# Reading a Binder Interface on a Histidine Phosphatase, One Mutant at a Time

The surface covered here is a patch of loops on a histidine phosphatase family protein from Gammaproteobacteria. It is rich in positive charge, with an exposed tryptophan on one side and a proline and a tyrosine on the other. All structures and outcomes below are computed, and no experiment stands behind them.

Target: MKHLLIVRHAKSAWSDASLRDFDRPLNKRGEHDAPEMGARLKSRSLVPQQMIASPARRALRTAQLLAAQFDYPVADIEIVDGLYEAGTGDWLALIGALPEALECVLAVGHNPTITELANLLCPAARIDNVPTCGVLHLGYGSTPWCAVAGTRPLEWDFDYPKR

Starting binder, 91 residues: MEKLSFEERVEEAIKELEKILEELEKRKGRIPKSDLKEGKIFIERLKRAIEDPSLAGPARFAYESIQVPSDRLDELLEEILEELEKRKKKQ

Predicted complex (target, then binder):
């Protein structure tokens, strides 16, 4: 039983003209939404054994807020530099390399790639766009991680703030 | 100081968003092109939902996708969308 949680970072701010995109923070809504989405995942017993995030401030902060809901140590969040400007190929390589002992993994990234990945892995969901702090849950039976890219999930759920 | 009408609040929000997106587009590298596209899609859907509240759902969904420059504008847009959803129910 394997669970993959694909997350787009929470809502961010454009407030400081001198900031690089990498350094843009979450806005107040984003700071509020991420804990709520983490609580929803916890209530469904979807608590990751490993959390992964893009190094961008908004993505890492989203992961940290989710981790607090899971009582997951922030220091254990794996930061993957390649996720900041990743394509779907980079995501599939990451997923395919996950250790087989892991049964639940959460990864935080960016659009447009998160939306593209969601439709590649789960076309049945027919997702137009993944909103900020949107979560696609994909459930696979005994499928090894290296085969996830070629396998339809046995179950899926798509959730987002204000749903 | 006086509360603006719904229509006046909508006009101000759209003008503010359009101005911000135009400024960000001129300063390449400030935000991803996909974030700009999402903002433009939201503005278009909001304008259509003002004319036809049955389209409030698509506007709400687009709003959930965008980045917003300030908490004040975020709160204003939420109020606008809530009013459109009320108008949809009356139809």
């Amino acid at each position: 039983m394997k669970h993959l949680l694909i997350v787009r970072h929470a809502k961010s701010a454009w407030s400081d003209a001198s900031l690089r995109d990498f350094d843009r923070p979450l806005n107040k809504r984003g700071e509020h939404d991420a804990p709520e989405m983490g609580a929803r995942l916890k209530s469904r017993s979807l608590v990751p054994q490993q959390m992964i995030a893009s190094p961008a401030r908004r993505a890492l902060r989203t992961a940290q807020l989710l981790a607090a809901q899971f009582d997951y140590p922030v220091a254990d969040i794996e930061i993957v530099d390649g996720l900041y400007e990743a394509g779907t190929g980079d995501w599939l390589a990451l997923i395919g390399a996950l250790p087989e002992a892991l049964e639940c993994v959460l990864a935080v990234g960016h659009n447009p790639t998160i939306t593209e990945l969601a439709n590649l892995l789960c076309p049945a969901a027919r997702i137009d766009n993944v909103p900020t702090c949107g979560v696609l849950h994909l459930g696979y039976g005994s499928t090894p991680w290296c085969a996830v890219a070629g396998t339809r999930p046995l179950e899926w759920d798509f959730d987002y703030p204000k749903r | 100081m006086e509360k603006l009408s719904f229509e006046e609040r909508v006009e101000e929000a759209i003008k503010e968003l359009e101005k911000i997106l135009e400024e960000l587009e001129k300063r390449k590298g400030r935000i991803p092109k996909s974030d700009l596209k999402e903002g433009k899609i939201f503005i278009e859907r909001l304008k259509r939902a003002i004319e036809d509240p049955s389209l409030a759902g698509p506007a709400r969904f687009a709003y959930e996708s965008i980045q917003v420059p300030s908490d004040r504008l975020d709160e204003l847009l939420e109020e606008i969308l809530e009013e459109l959803e009320k108008r949809k129910k009356k139809q």

The starting binder lays Leu21, Leu24 and Ile31 on the target's Trp14. Its Asp35 and Glu38 pair with the target's Arg8, and Asp35 also with Arg24. Phe61 packs on the target's Asn129, Pro131 and Tyr160, while Glu64 reaches Arg29. Each mutant below is compared with the best design so far.

## 1. R30D and D71T

The R30D, D71T variant's grip on the target is predicted to be looser than before, so the best design so far stays as it was. Arg30, in a loop, has only loose contacts around the target's Ala17 to Arg24; Asp30 keeps just a loose one with Asp21. Asp71, on the last helix, hydrogen-bonds to the backbone of the target's Lys28, and Thr71 loses that contact. Two negative charges near each other at Asp21 may hurt, but the mutations are not separated.

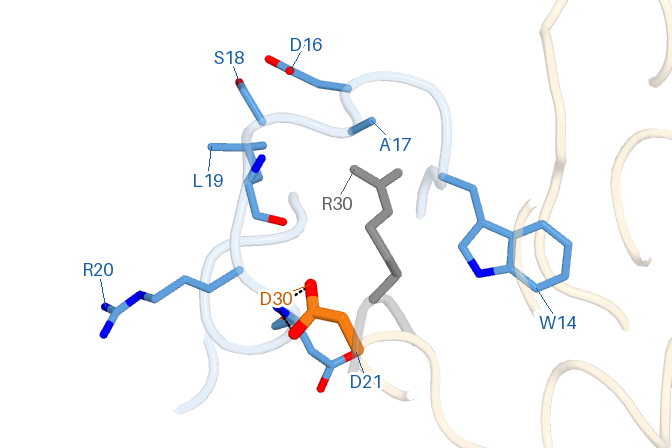
R30D, with the old side chain gray, the new one orange and the target's residues blue, including Trp14, Leu19 and Asp21. Here and below, any dashes link polar atoms that lie close in one sampled model; the discussion ignores those that don't recur across predictions.

## 2. S65M and Q67N

Together, S65M and Q67N within the binding region are predicted to strongly disfavor binding, and neither is kept. Asn67 holds the same contacts with the target's Ser12 and Trp14 as Gln67 did. Met65 keeps its backbone hydrogen bond to Arg8 but trades the serine's hydrogen bond to Asn129 for packing on Asn129, Val130 and Pro131. Nearby, Asp35 loses Arg8 and Glu38 loses Asn129. Methionine's bulk may disturb these neighbors.

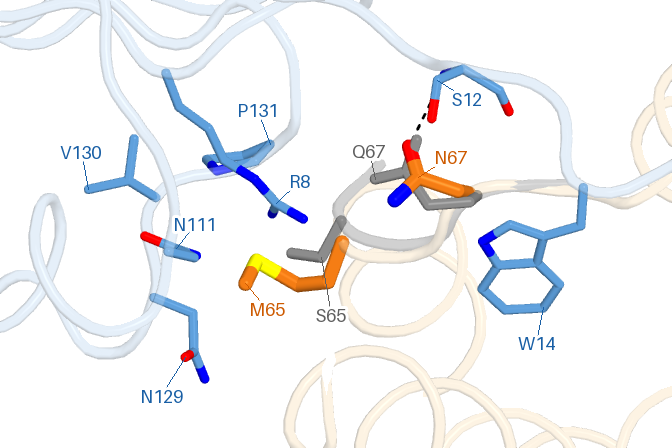
S65M and Q67N beside the target's Arg8, Ser12, Asn129 and Pro131.

## 3. I31M

Logged I31M. Predicted affinity for the target: improved. Met31 is carried forward. In the loop before helix 2, Ile31 packs on the target's Trp14; Met31 packs on Tyr84 and His110 instead. Arg30 now packs on Pro112, hydrogen-bonds to Thr113 and forms a salt bridge with Glu116. In exchange, Leu21 leaves Trp14, Pro32 leaves Asp21 and Gln67 stops packing on Ser12. The new pairing of opposite charges is one plausible contributor.

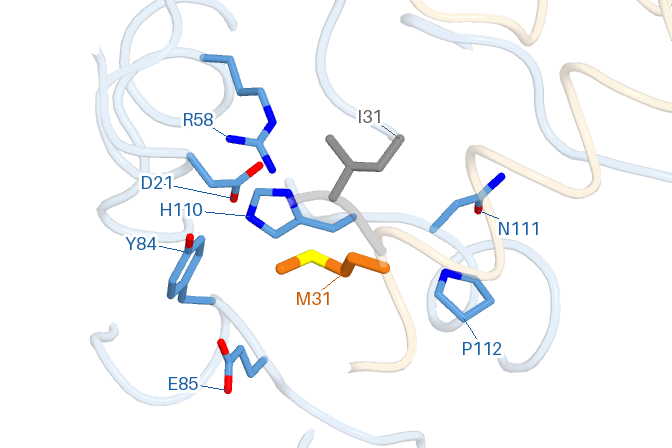
I31M, with the old binder laid onto the new pose, near the target's Tyr84, His110 and Pro112.

## 4. D35E, E64L, S65V and S70D

The D35E, E64L, S65V, S70D variant's grip on the target is predicted to be tighter than before, and all four mutations are carried forward. Glu35 forms a salt bridge with the target's Arg24 but sits near the like-charged Asp21. On helix 3, Leu64 gives up Glu64's salt bridge with Arg29 and packs on Pro131 and Tyr160, keeping its backbone bonds to Thr132. Val65 loses serine's hydrogen bond to Asn129 but packs there and on Pro131. Asp70 only loosely meets Ser15. Elsewhere, Glu78 and Tyr63 take up Arg29, while Glu38 loses Asn129. Nonpolar side chains probably suit the Pro131 side, though no single mutation can claim the gain.

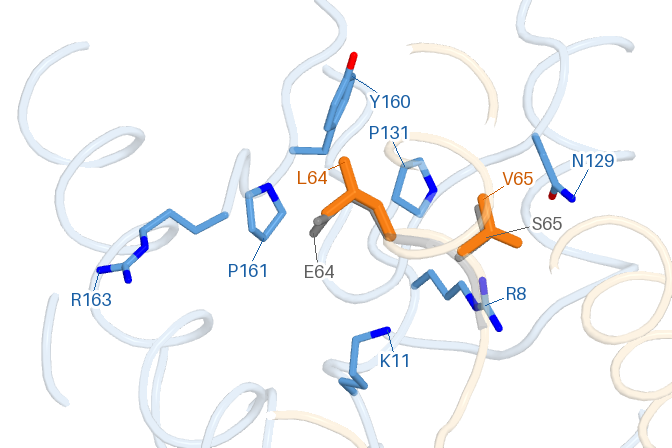
E64L and S65V with the target's Arg8, Asn129, Pro131 and Tyr160.

## 5. M31L, Y63M, Q67S and P69Y

M31L, Y63M, Q67S and P69Y within the binding region are together predicted to strongly disfavor binding; none is kept. The model settles on no reliable placement, so the new contacts cannot be read. At stake were Met31's packing on the target's Tyr84 and His110, Tyr63's hydrogen bond to Arg29, Gln67's bonds to Ser12, and Pro69's backbone bonds to Trp14 and Ser15. Methionine at 63 cannot replace tyrosine's polar contact with Arg29, which may be part of the problem.

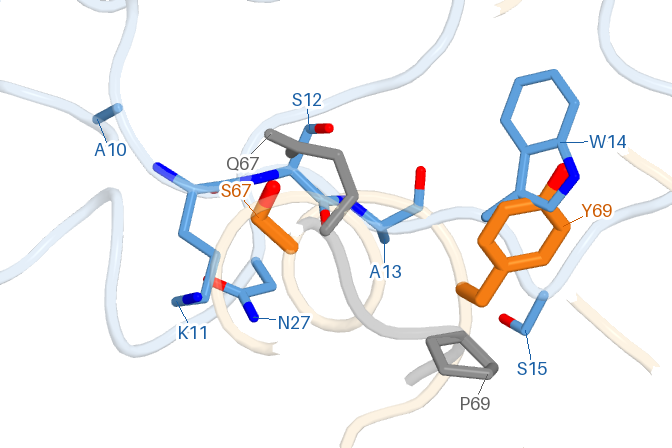
Q67S and P69Y, with the variant laid onto the earlier design's pose, near the target's Ser12, Trp14 and Ser15.

## 6. I20R, F61V, L64I and E78K

Logged I20R, F61V, L64I and E78K. Predicted affinity for the target: much worsened. The best design so far stands. Again no trustworthy pose emerges. Before the change, Ile20 packs on the target's Trp14, Phe61 and Leu64 cover Pro131 and Tyr160, and Glu78 pairs with Arg29. Lys78 would bring positive charge toward that arginine, a likely cost, but four mutations share the result.

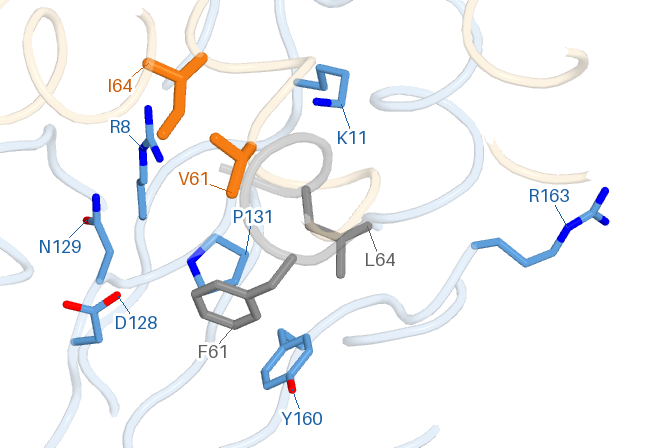
L64I and F61V, with the variant laid onto the earlier design's pose, by the target's Asn129, Pro131 and Tyr160.

## 7. L64M

The L64M variant's grip on the target is predicted to be looser than before, and Leu64 stays. Met64 keeps every listed contact of Leu64: packing on the target's Pro131 and Tyr160, and backbone bonds to Thr132. Elsewhere, Met31 and Pro69 move onto Trp14 and Pro32 onto Asp21, while Arg30 loses Pro112, Thr113 and Glu116. These mixed changes do not clearly explain the drop.

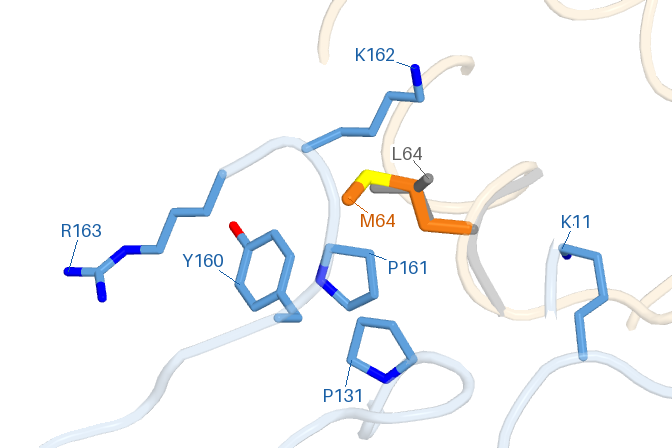
L64M facing the target's Pro131, Tyr160 and Lys162.

## 8. L64A and V68P

L64A and V68P within the binding region are predicted to disfavor binding, and neither is kept. Ala64 still packs on the target's Pro131 and holds Thr132 through its backbone, but no longer packs on Tyr160. Pro68 packs on Lys11, where Val68 had only loose contacts. Arg30 again gives up its three partners, while Met31 packs on Trp14, Pro32 packs on Asp21 and Glu35 hydrogen-bonds to Trp14. Alanine's small size probably leaves Tyr160 less covered.

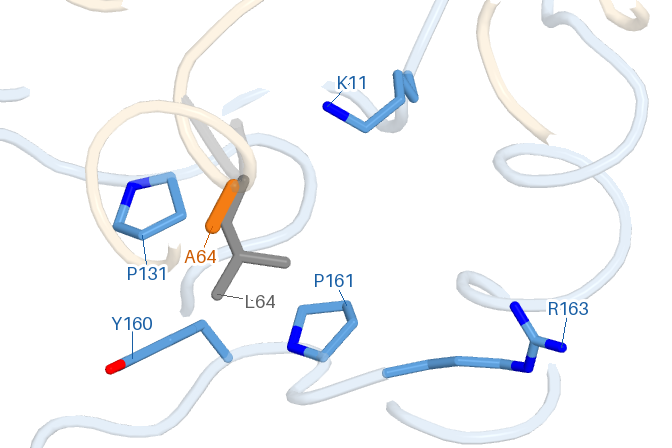
L64A near the target's Lys11, Pro131 and Tyr160.

## 9. R27V

Logged R27V. Predicted affinity for the target: worsened. Arg27 stays. This loop residue packs on the target's Trp14, and Val27 makes no steady contact, perhaps because it is shorter. Leu21 and Met31 do move onto Trp14, and Pro32 onto Asp21, but Arg30 loses Pro112, Thr113 and Glu116.

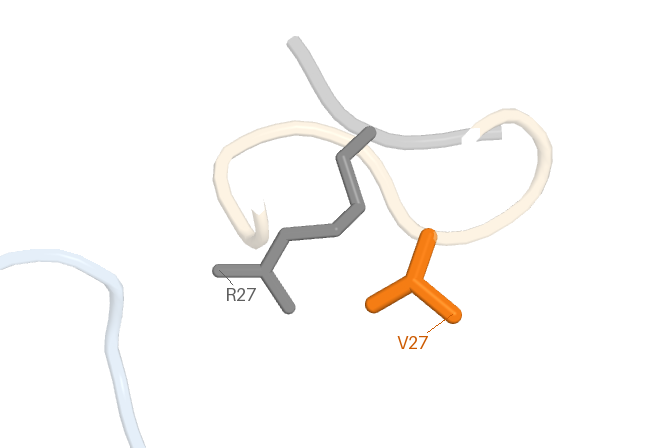
R27V, with the old binder laid onto the new pose; no target residue is close enough to be drawn.

## 10. V68R

The V68R variant's grip on the target is predicted to be much looser than before, so Val68 stays. Val68 sits in the loop after helix 3, loosely touching the target between Lys11 and Trp14, and Asn27. With Arg68, the model offers no dependable pose. A long, positive side chain near Lys11 is probably unwelcome.

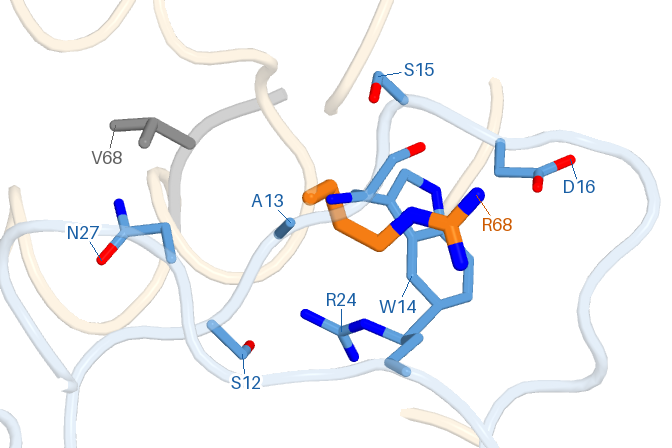
V68R, with the variant laid onto the earlier design's pose, near the target's Ser12, Trp14, Arg24 and Asn27.

## 11. E35F

E35F within the binding region is predicted to strongly disfavor binding, and Glu35 stays. Glu35's salt bridge with the target's Arg24 disappears, and Phe35 finds no steady contact. The whole pose shifts: Arg30 loses its partners, and Arg60 packs on the like-charged Lys162, although Glu38 regains Asn129. Phenylalanine has no charge to offer Arg24, the likeliest reason for the loss.

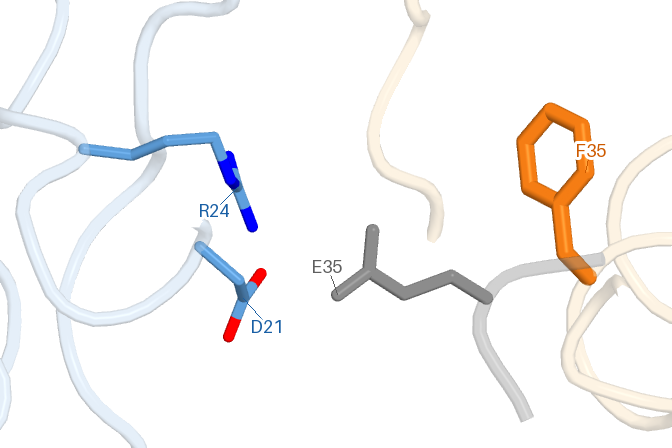
E35F beside the target's Asp21 and Arg24.

## 12. R30H, R45I, F61T and D71G

Logged R30H, R45I, F61T and D71G. Predicted affinity for the target: much worsened. None is kept. His30 retains only a loose contact with the target's Asp21, and Ile45 loses Arg45's loose one with Asp128. Thr61 drops Phe61's packing on Asn129, Pro131 and Tyr160, and Gly71 drops the bond to Lys28's backbone. The pose shifts too, moving Met31 from Tyr84 and His110 to Trp14. Threonine is probably too small to replace phenylalanine, but the group hides each mutation's share.

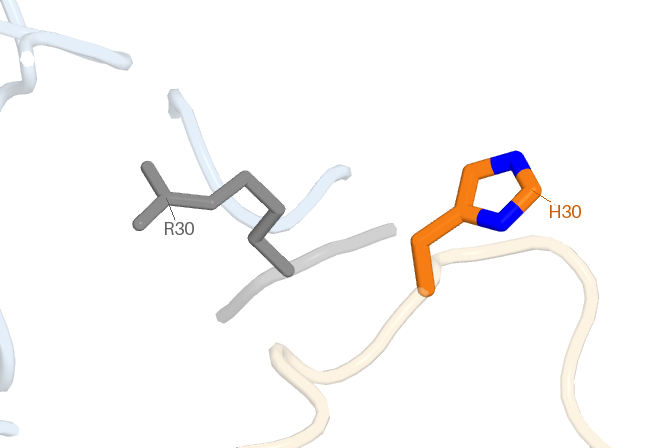
R30H, with the old binder laid onto the new pose; no target residue is close enough to be drawn.

## 13. S34Y, E38V, Q67M and D71E

The S34Y, E38V, Q67M, D71E variant's grip on the target is predicted to be looser than before, and the best design so far remains. Tyr34 adds hydrogen bonds to the target's Asn111 and Asn129 and keeps packing on Pro112. Glu71 preserves Asp71's contacts with Lys28. But Val38 loses Glu38's salt bridge with Arg8 and bond to Asn111, Met67 loses the hydrogen bonds to Ser12, and Glu35 loses Arg24. The missing charge at 38 may outweigh the gains.

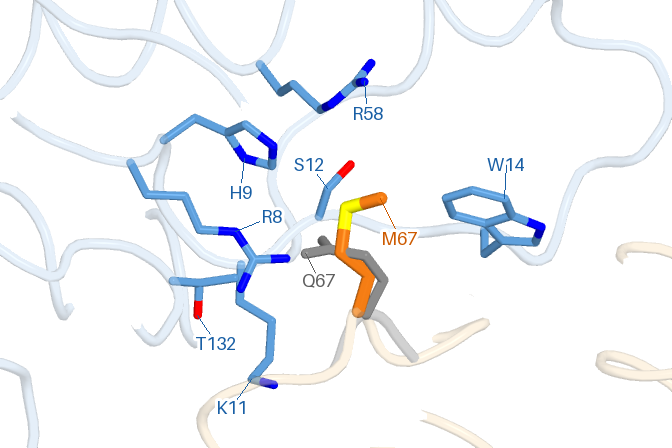
Q67M near the target's Arg8, Lys11, Ser12 and Trp14.

## 14. I20G and E35D

I20G and E35D within the binding region are together predicted to favor binding, and both are carried forward. Gly20 only loosely meets the target's Trp14, where Ile20 packed, but Leu21 and Met31 now pack there. Asp35, the residue the starting binder had, forms salt bridges with both Arg8 and Arg24. Arg30 gives up Pro112, Thr113 and Glu116 for a hydrogen bond to Leu19's backbone. Negative charge shared between two arginines probably helps, though I20G is not tested apart.

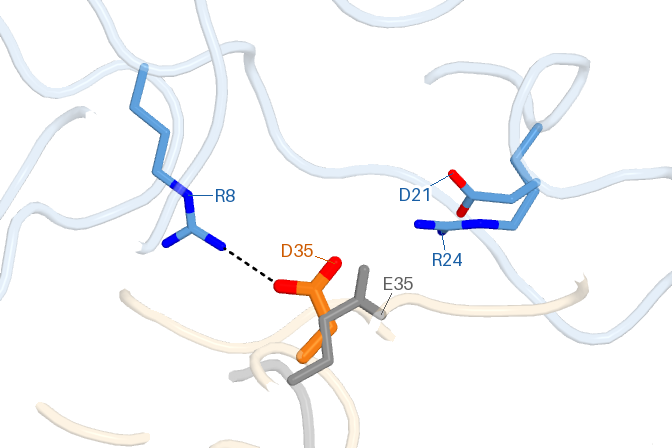
E35D with the target's Arg8, Asp21 and Arg24.

## 15. G20V, E38T, V68Q and E75D

Logged G20V, E38T, V68Q and E75D. Predicted affinity for the target: much worsened. None is kept. Val20 packs on the target's Trp14, Thr38 keeps its hydrogen bond to Asn129, and Asp75 keeps its salt bridge with Lys28. Gln68 keeps a backbone bond to Trp14 but loses Val68's packing on Lys11 and Asn27 and its backbone bonds with Ser12. Leu21, Pro32 and Ser34 also lose their contacts, while Glu23 and Arg27 gain Trp14. Replacing nonpolar valine with polar glutamine may contribute.

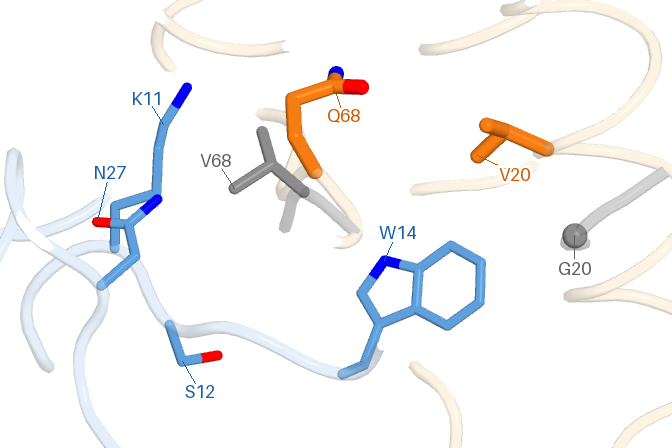
G20V and V68Q near the target's Lys11, Ser12, Trp14 and Asn27.

## The best design overall

The best design overall is the I20G, E35D mutant, predicted to be far better than the start. It differs from the starting binder by I20G, I31M, E64L, S65V and S70D; position 35 is back to aspartate.

Final binder: MEKLSFEERVEEAIKELEKGLEELEKRKGRMPKSDLKEGKIFIERLKRAIEDPSLAGPARFAYLVIQVPDDRLDELLEEILEELEKRKKKQ

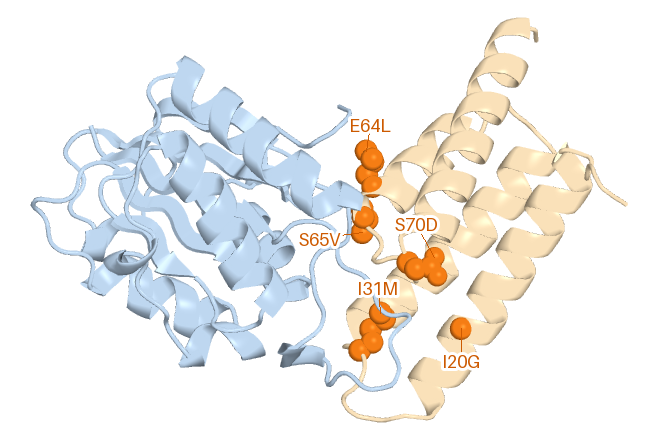
The whole final complex, target pale blue and binder pale orange, with the side chains that differ from the start as orange spheres.

## What this target wants from a binder

The predictions favor acids facing the target's arginines and lysines. Position 35 needs a negative charge: phenylalanine alone fails badly, and aspartate reaches both Arg8 and Arg24. Glu38, Asp71, Glu75 and Glu78 fit the same pattern, though their replacements were only tried in groups.

Pro131 and Tyr160 call for nonpolar cover from Phe61 and Leu64. Methionine alone at 64 is predicted to be worse, and isoleucine and alanine appear only in losing groups. Valine at 65 sits in a winning group, methionine in a losing one.

Around Trp14, Leu21, Leu24, Met31 and Pro69 supply the nonpolar contact. Met31 improves the prediction by itself, and losing Arg27 alone weakens it. Arg30's outer contacts look dispensable, since the best design lacks them.

In the loop that follows helix 3, keep Gln67 and Val68. Arginine at 68 is the clearest thing to avoid; the other replacements at these two positions also lose, but always in company.